# Reading a nanobody interface on the SGSM1 RUN domain

One helical glutamine stands out on the RUN domain of mouse small G protein signaling modulator 1 (SGSM1): in the starting model, serines of a nanobody's CDR2 loop surround it with hydrogen bonds. The site around it spans several helices and loops.

Target sequence: HEDSSHIISFCAAVEACVLHGLRRRAAGFLRSNKIAALFMKVGKGFPPAEELSRKVQELEQLIESARNQIQGLQENVRKLPKLPNLSPLAIKHLWIRTALFGRVLDKIVHYLVENSSKYYEKEALLMDPVDGPILASLLVGPCALEYTKMKTADH

Starting nanobody: QVQLVESGGGVVQPGRSLRLSCAASGFTGRSLAMGWYRQAPGKQRELVASILDFGGSSNYADSVKGRFTISRDNSKNTMYLQMNSLKPEDTAVYYCAKLTVDDEGFLQLYWGQGTQVTVSS

Here is the predicted structure of the unmutated complex.
Amino acid sequence: HEDSSHIISFCAAVEACVLHGLRRRAAGFLRSNKIAALFMKVGKGFPPAEELSRKVQELEQLIESARNQIQGLQENVRKLPKLPNLSPLAIKHLWIRTALFGRVLDKIVHYLVENSSKYYEKEALLMDPVDGPILASLLVGPCALEYTKMKTADH
Amino acid sequence: QVQLVESGGGVVQPGRSLRLSCAASGFTGRSLAMGWYRQAPGKQRELVASILDFGGSSNYADSVKGRFTISRDNSKNTMYLQMNSLKPEDTAVYYCAKLTVDDEGFLQLYWGQGTQVTVSS
Repeated sequence: HEDSSHIISFCAAVEACVLHGLRRRAAGFLRSNKIAALFMKVGKGFPPAEELSRKVQELEQLIESARNQIQGLQENVRKLPKLPNLSPLAIKHLWIRTALFGRVLDKIVHYLVENSSKYYEKEALLMDPVDGPILASLLVGPCALEYTKMKTADH
Repeated sequence: QVQLVESGGGVVQPGRSLRLSCAASGFTGRSLAMGWYRQAPGKQRELVASILDFGGSSNYADSVKGRFTISRDNSKNTMYLQMNSLKPEDTAVYYCAKLTVDDEGFLQLYWGQGTQVTVSS
């Protein structure tokens, strides 16, 4: 539906902005998932990012385990209709989507703007004294929404 | 309302066994997998065993491979973890988890409240 497509496009755009001009040190030299590496580093000094990192890492463990099991069964098991491949590419923007639905994405981007020289090269979007603050402010509305799709078991 | 309810935790001596159960109820979405996580004091929560909701395939962390067995009774909507040859290092709160996926590809991870397993003399 249109609303889901807009969320996916929005998360892709935010991810691209956050990655623009990111220093190699901030992205981790050996990790292919630069957003994950960045948000984990931010989490060392920013509790909302630390909590997000734990939640995504826990989710990624079960996703990875499922993906490996499906790959071992591909000859005898039909593909899942909506997720035929659980590779990292099939779970696009997981960190950004989880941060958005957990209503912390704006806080994390704001922290990155406030601390941009630590993570970004001089020409990065988030280093720009006008564009960085604008991006952070644009996320406040979307992060204030309640997203029922990000559910946890009630106890 | 969705629920995951663990049972079977307790205090046991090294070398003994425990069997954990996780009853799932209220789930109407598409399920992909279930798993057992554990969290020792001061440590991150880690996945120790997982099972697909289709095909019956299972996977284990290296630290428990050969000692723990995950299984599922689909007719009872219940997952089990048989823990044999328990070691003090297995002491943790054990959590049942369920991974679902919706039509838009959004993943949800649901948790139980946890059950304490303590292995000590």

Every structure here is predicted, and each effect comes from a computed rating of the interface, not from a measurement. Numbering is sequential along each chain, with no antibody scheme. Each step makes a substitution in the incumbent, the best nanobody so far.

## The CDR loops

Problem: What does S57L, in CDR2, do to the starting design?

Solution: It comes out far behind in the prediction. The serine hydrogen-bonds to target Q69 and touches target L73, whereas the leucine variant cannot be placed reliably. A small polar group probably suits this spot, and S57 stays.

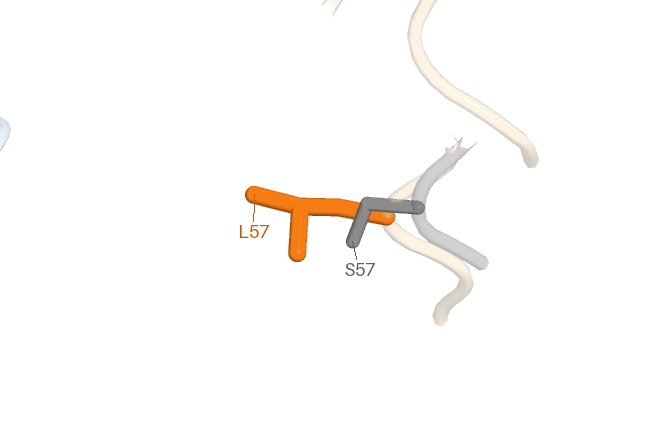
S57L, with the old binder laid onto the new pose, the old side chain gray and the new orange; target residues, blue in close-ups, are too distant to draw. The close-ups each come from a single predicted structure, whose polar contacts are dashed; the text goes by what most predictions agree on, which may be fewer bonds.

Problem: How does G105L, which adds a side chain in CDR3, fare?

Solution: It is predicted to improve binding and becomes the incumbent. Glycine only grazes target R97; leucine rests on target S87 while its backbone hydrogen-bonds to R97. The pose also shifts, bringing binder E104 to target I7 and R97, and binder F106 to target Y147, so the gain may belong to the whole loop.

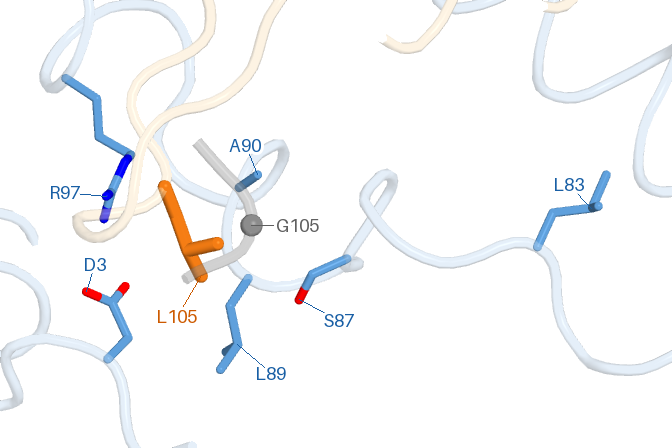
G105L with target S87, A90 and R97.

Problem: Does the hydroxyl added by A33S matter in CDR1?

Solution: Yes, it is predicted to impair binding severely, so alanine stays. Its methyl group sits against target L62, and with serine no dependable pose emerges. A hydroxyl may be costly to bury against that leucine.

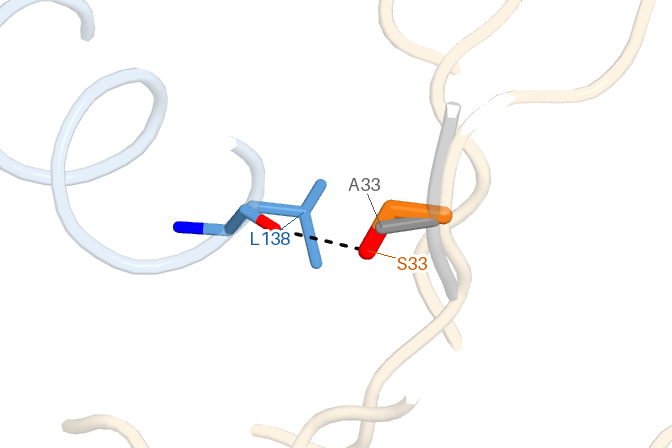
A33S, with the old binder laid onto the new pose and target L138 drawn.

Problem: What follows when V101N makes a CDR3 position polar?

Solution: The prediction is about level, and the incumbent stands. Valine lies against target N85, which asparagine only brushes. The binder's N-terminus gains contacts while its E104 loses some, possibly an even trade.

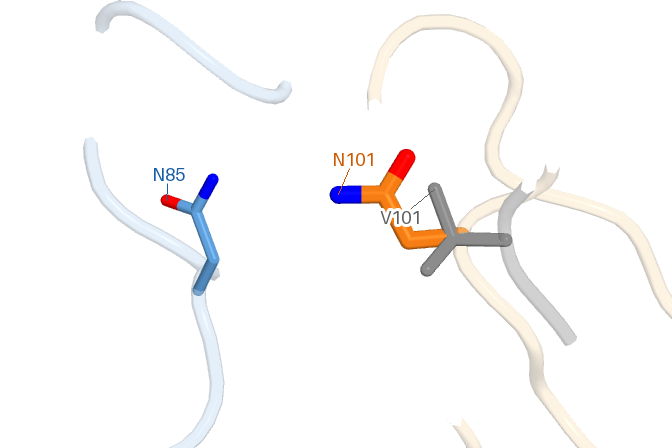
V101N beside target N85.

Problem: How does L99R, near the base of CDR3, compare?

Solution: It falls far behind in the prediction and is dropped. Leucine nestles against target L62 and I63, while arginine leaves the pose uncertain. This hydrophobic patch probably offers a charge nothing to pair with.

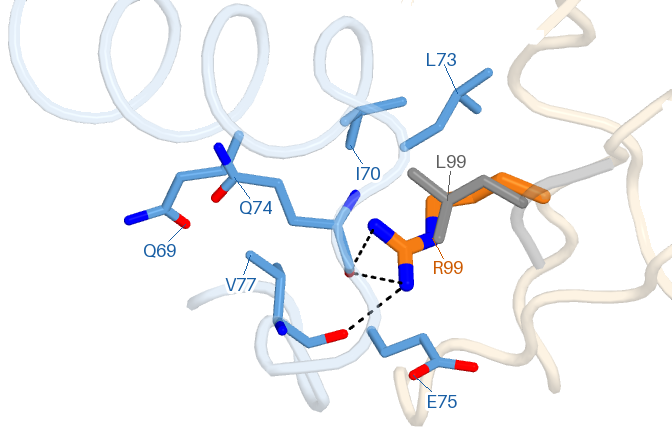
L99R, with the old binder laid onto the new pose, near target Q69, I70 and L73.

Problem: What does an aromatic ring do in CDR1, through R30Y?

Solution: Predicted binding is greatly impaired, and R30 stays. Arginine leans on target N85, but tyrosine finds no consistent partner. Farther away, binder F106 loses target Y147 and binder Q108 loses target F101, though other contacts form.

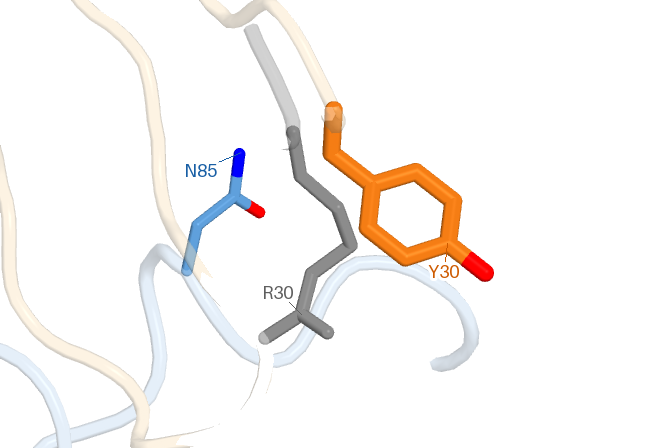
R30Y with target N85.

## CDR3 and neighbouring CDR1

Problem: Does moving a side-chain branch with L109I matter in CDR3?

Solution: Predicted binding hardly changes, so leucine remains. It touches target E58 and L59, and isoleucine keeps only L59. Preserving that hydrophobic contact may be enough.

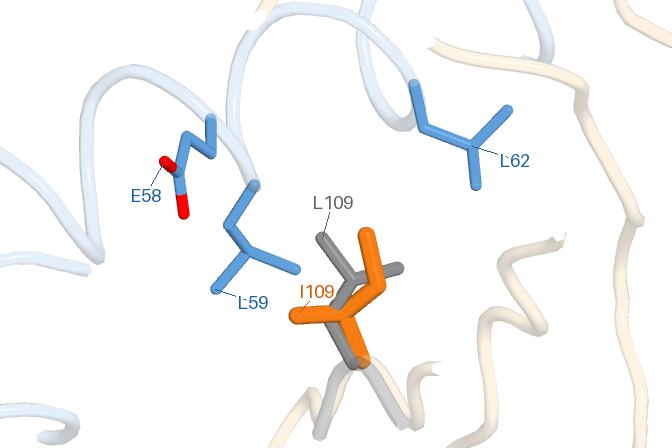
L109I with target E58, L59 and L62.

Problem: What happens when E104S removes a CDR3 charge?

Solution: The variant comes out about even in the prediction and is not kept. Glutamate's packing against target I7 and K151 gives way to a hydrogen bond with target E2. The backbone bond to target R97 survives.

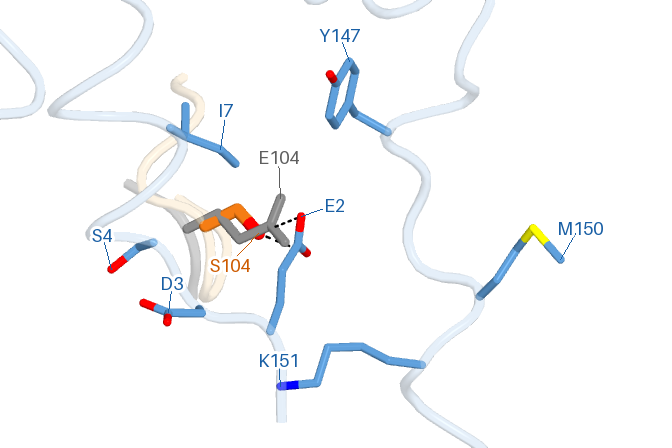
E104S with target E2, I7 and K151.

Problem: How does Q108Y, a ring in place of a CDR3 amide, fare?

Solution: It comes out slightly behind in the prediction, and glutamine stays. The position trades target F101 for M150. Binder E104 also loses its hold on target I7 and R97, and binder F106 on target Y147, suggesting a small disturbance of the loop.

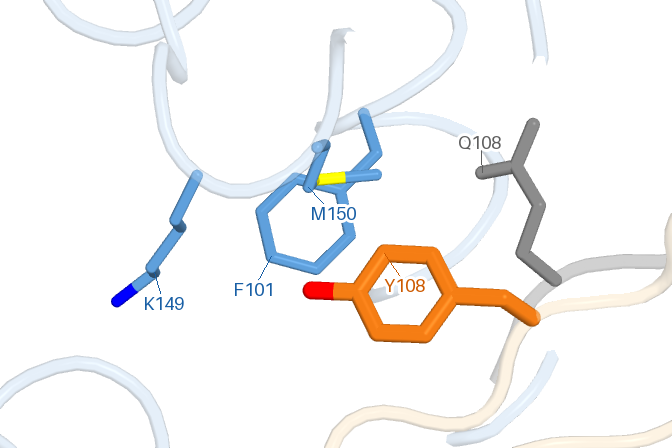
Q108Y with target F101, K149 and M150.

Problem: Does lengthening a CDR3 acid with D103E change anything?

Solution: The prediction barely moves, leaving the incumbent in place. Aspartate scarcely reaches target K151, while glutamate forms a salt bridge with it. Hydrogen bonds lost elsewhere, including binder L105 to target R97, may cancel the benefit.

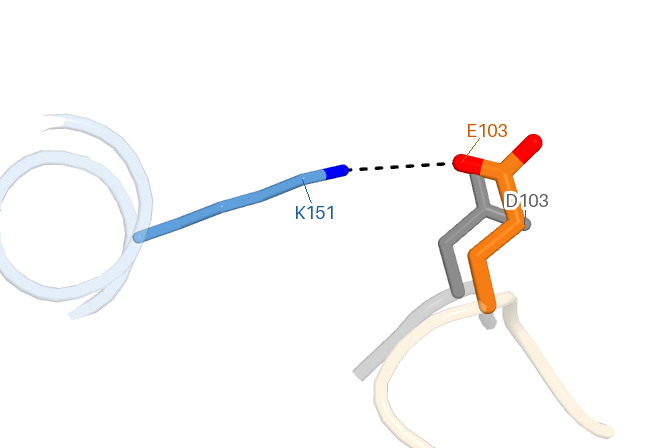
D103E beside target K151.

Problem: What about an aliphatic side chain in CDR1, with R30L?

Solution: It is predicted to impair binding sharply and is discarded. Where arginine meets target N85, leucine yields no trustworthy pose. Since tyrosine also fares badly, arginine's charge or flexible reach may matter, although its modest contact does not explain losses this large.

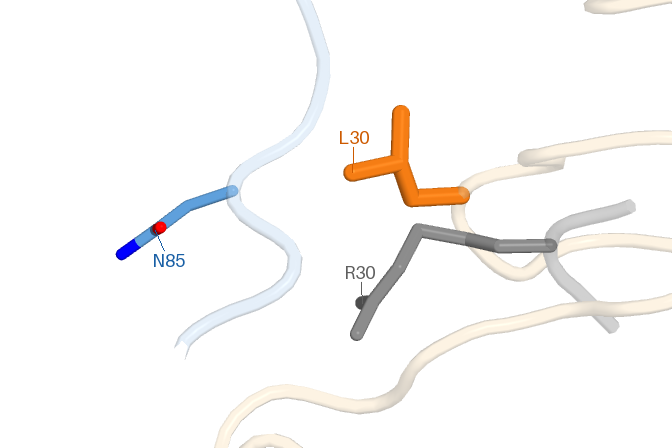
R30L with target N85.

## The middle of CDR3

Problem: How does L105D, an acid in place of leucine, compare?

Solution: It edges ahead in the prediction and becomes the incumbent. Leucine touches target S87 and bonds through its backbone to R97; aspartate lies against target L86 and hydrogen-bonds to the backbone of S87. Both outrank glycine, perhaps because either can engage this target loop.

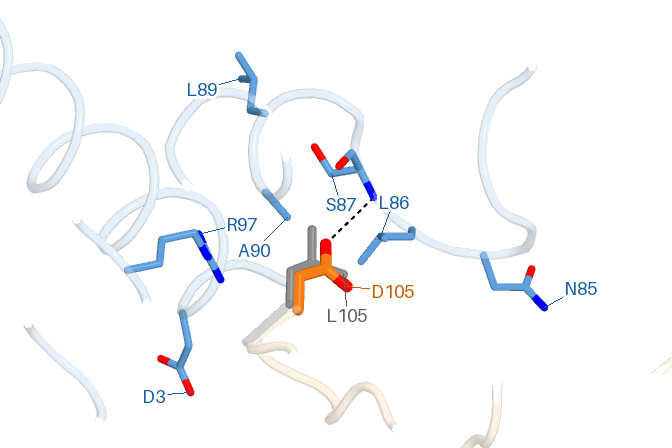
L105D with target L86, S87 and R97.

Problem: What does removing a side chain with E104G do?

Solution: Predicted binding is essentially unchanged, and glutamate stays. Glycine gives up packing against target D3 and I7 but escapes the like charge of D3, effects that may offset each other. The backbone still bonds to target R97.

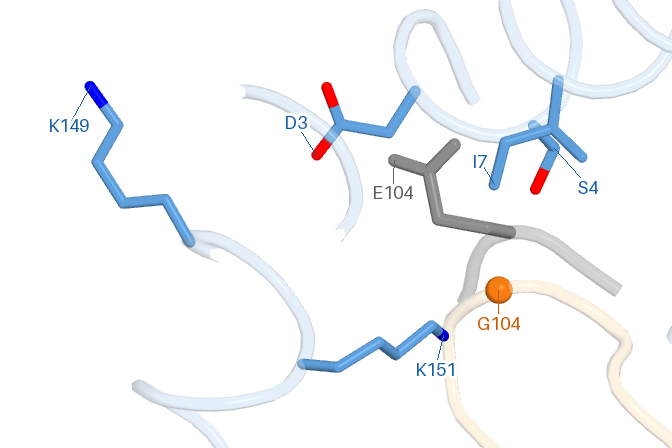
E104G with target D3, S4 and I7.

Problem: How does the larger hydrophobic side chain of L107F fare?

Solution: It is predicted to improve binding slightly and is carried forward. Both residues contact target L59, I63 and L86, but phenylalanine exchanges target L94 for A90 and I91. The ring probably fills this nonpolar pocket more fully.

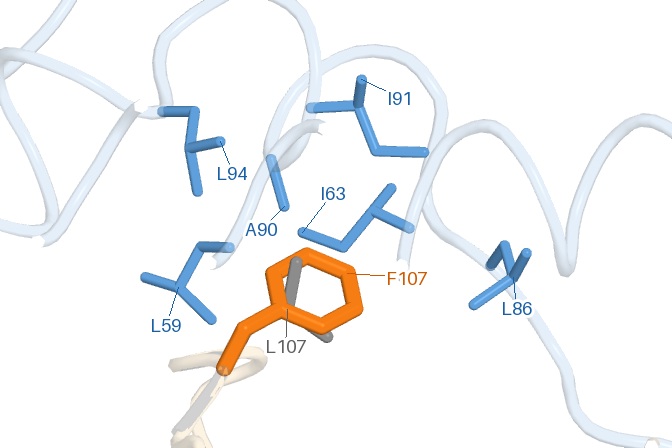
L107F among target L59, I63, L86, A90, I91 and L94.

Problem: Does turning an acid into an amide with E104Q matter?

Solution: The prediction is a near tie, so the incumbent holds. Glutamine removes the like-charge pairing with target D3, touches target D3, I7 and M150, and keeps the backbone bond to R97. As with serine and glycine, the side chain appears to count for little.

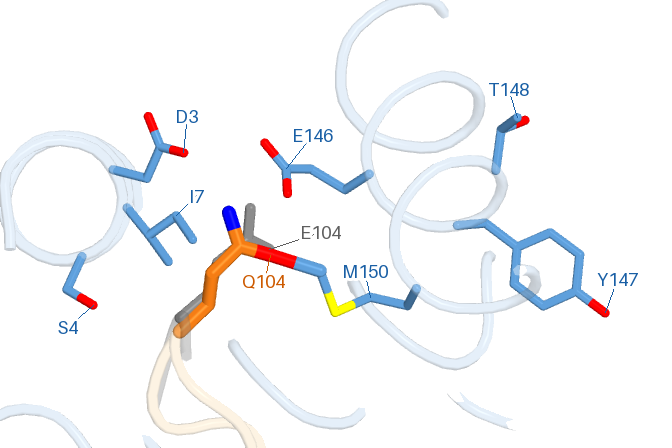
E104Q with target D3, I7 and M150.

## Across the loop surface

Problem: What is the effect of M34V in CDR1?

Solution: It is roughly neutral in the prediction and is not adopted. Methionine and valine both merely skim target L62, so the interface probably senses little difference.

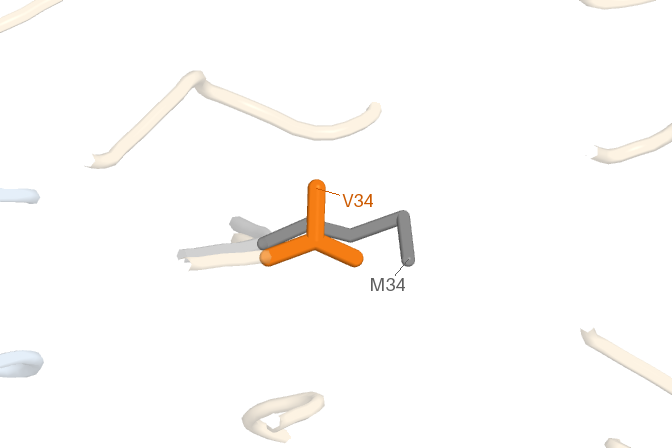
M34V, with no target residue near enough to draw.

Problem: How does D103S, a hydroxyl in place of a CDR3 acid, compare?

Solution: It draws about level in the prediction, and aspartate remains. A glancing contact with target S4 becomes packing against target H155. Together with the glutamate result, this suggests a tolerant position without a fixed partner.

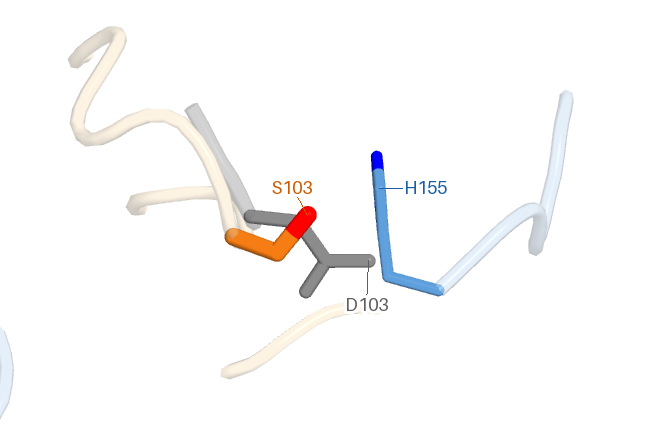
D103S beside target H155.

Problem: What happens when N59K puts a positive charge in CDR2?

Solution: Predicted binding stays much the same, as does the incumbent. Asparagine and lysine both rest against target Q69, so that contact apparently does not require an amide.

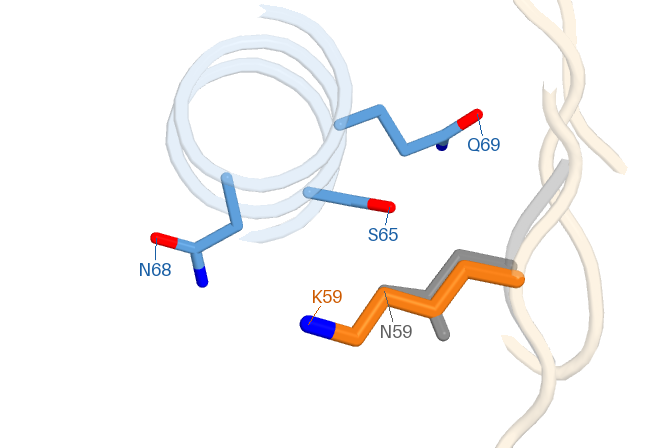
N59K with target S65, N68 and Q69.

Problem: What does shrinking a CDR3 side chain with F106V do?

Solution: It probably comes out behind in the prediction, and phenylalanine is kept. The ring spans target I7, R97, F101 and Y147, while valine reaches only F101 and Y147. Reduced coverage would explain a loss.

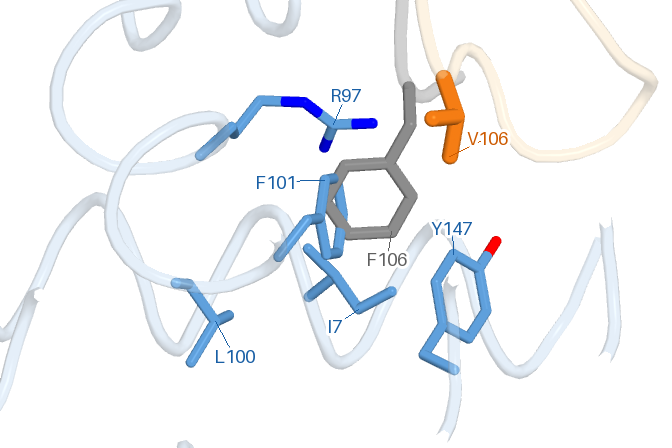
F106V with target I7, R97, F101 and Y147.

## The whole interface

The best design carries G105D, reached by way of leucine, and L107F. It comes out far ahead of the start in the prediction, with a confidently modelled interface.

Final nanobody: QVQLVESGGGVVQPGRSLRLSCAASGFTGRSLAMGWYRQAPGKQRELVASILDFGGSSNYADSVKGRFTISRDNSKNTMYLQMNSLKPEDTAVYYCAKLTVDDEDFFQLYWGQGTQVTVSS

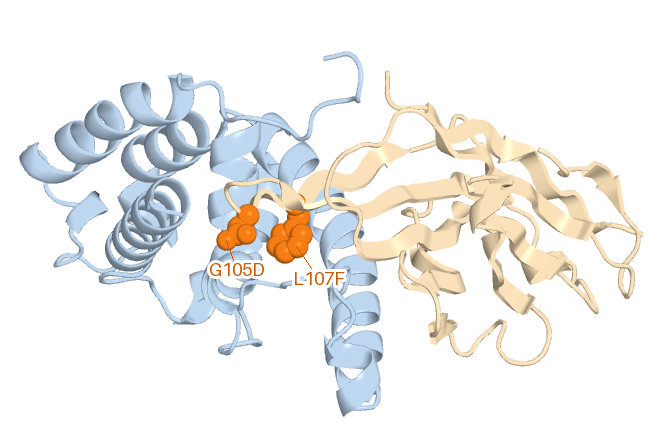
The final complex, with the target pale blue, the binder pale orange and the side chains that differ from the start as orange spheres.

The predictions favor a binder that covers the target's hydrophobic helix face with nonpolar side chains: a small A33 against target L62, L99 against target L62 and I63, and an aromatic F107 between target L59, I63, L86, A90 and I91. A ring is probably also preferred at binder position 106, beside target R97 and F101.

Polar contacts border this core. Binder S50, S57 and S58 hydrogen-bond to target Q69, though only S57 is varied here. Aspartate is the favored residue among those tried at binder position 105, and in the final model the backbones of 104 and 105 both bond to target R97. The binder's framework residues Y37, R45, L47 and W111, all untested, cover target E58, Q61 and L62.

The predictions disfavor serine at binder position 33, arginine at 99, leucine at 57, tyrosine or leucine in place of R30 and, mildly, tyrosine at 108. Binder positions 34, 59, 101, 103, 104 and 109 tolerate the substitutions tried, but even a new salt bridge or a relieved repulsion among them brings no clear predicted gain.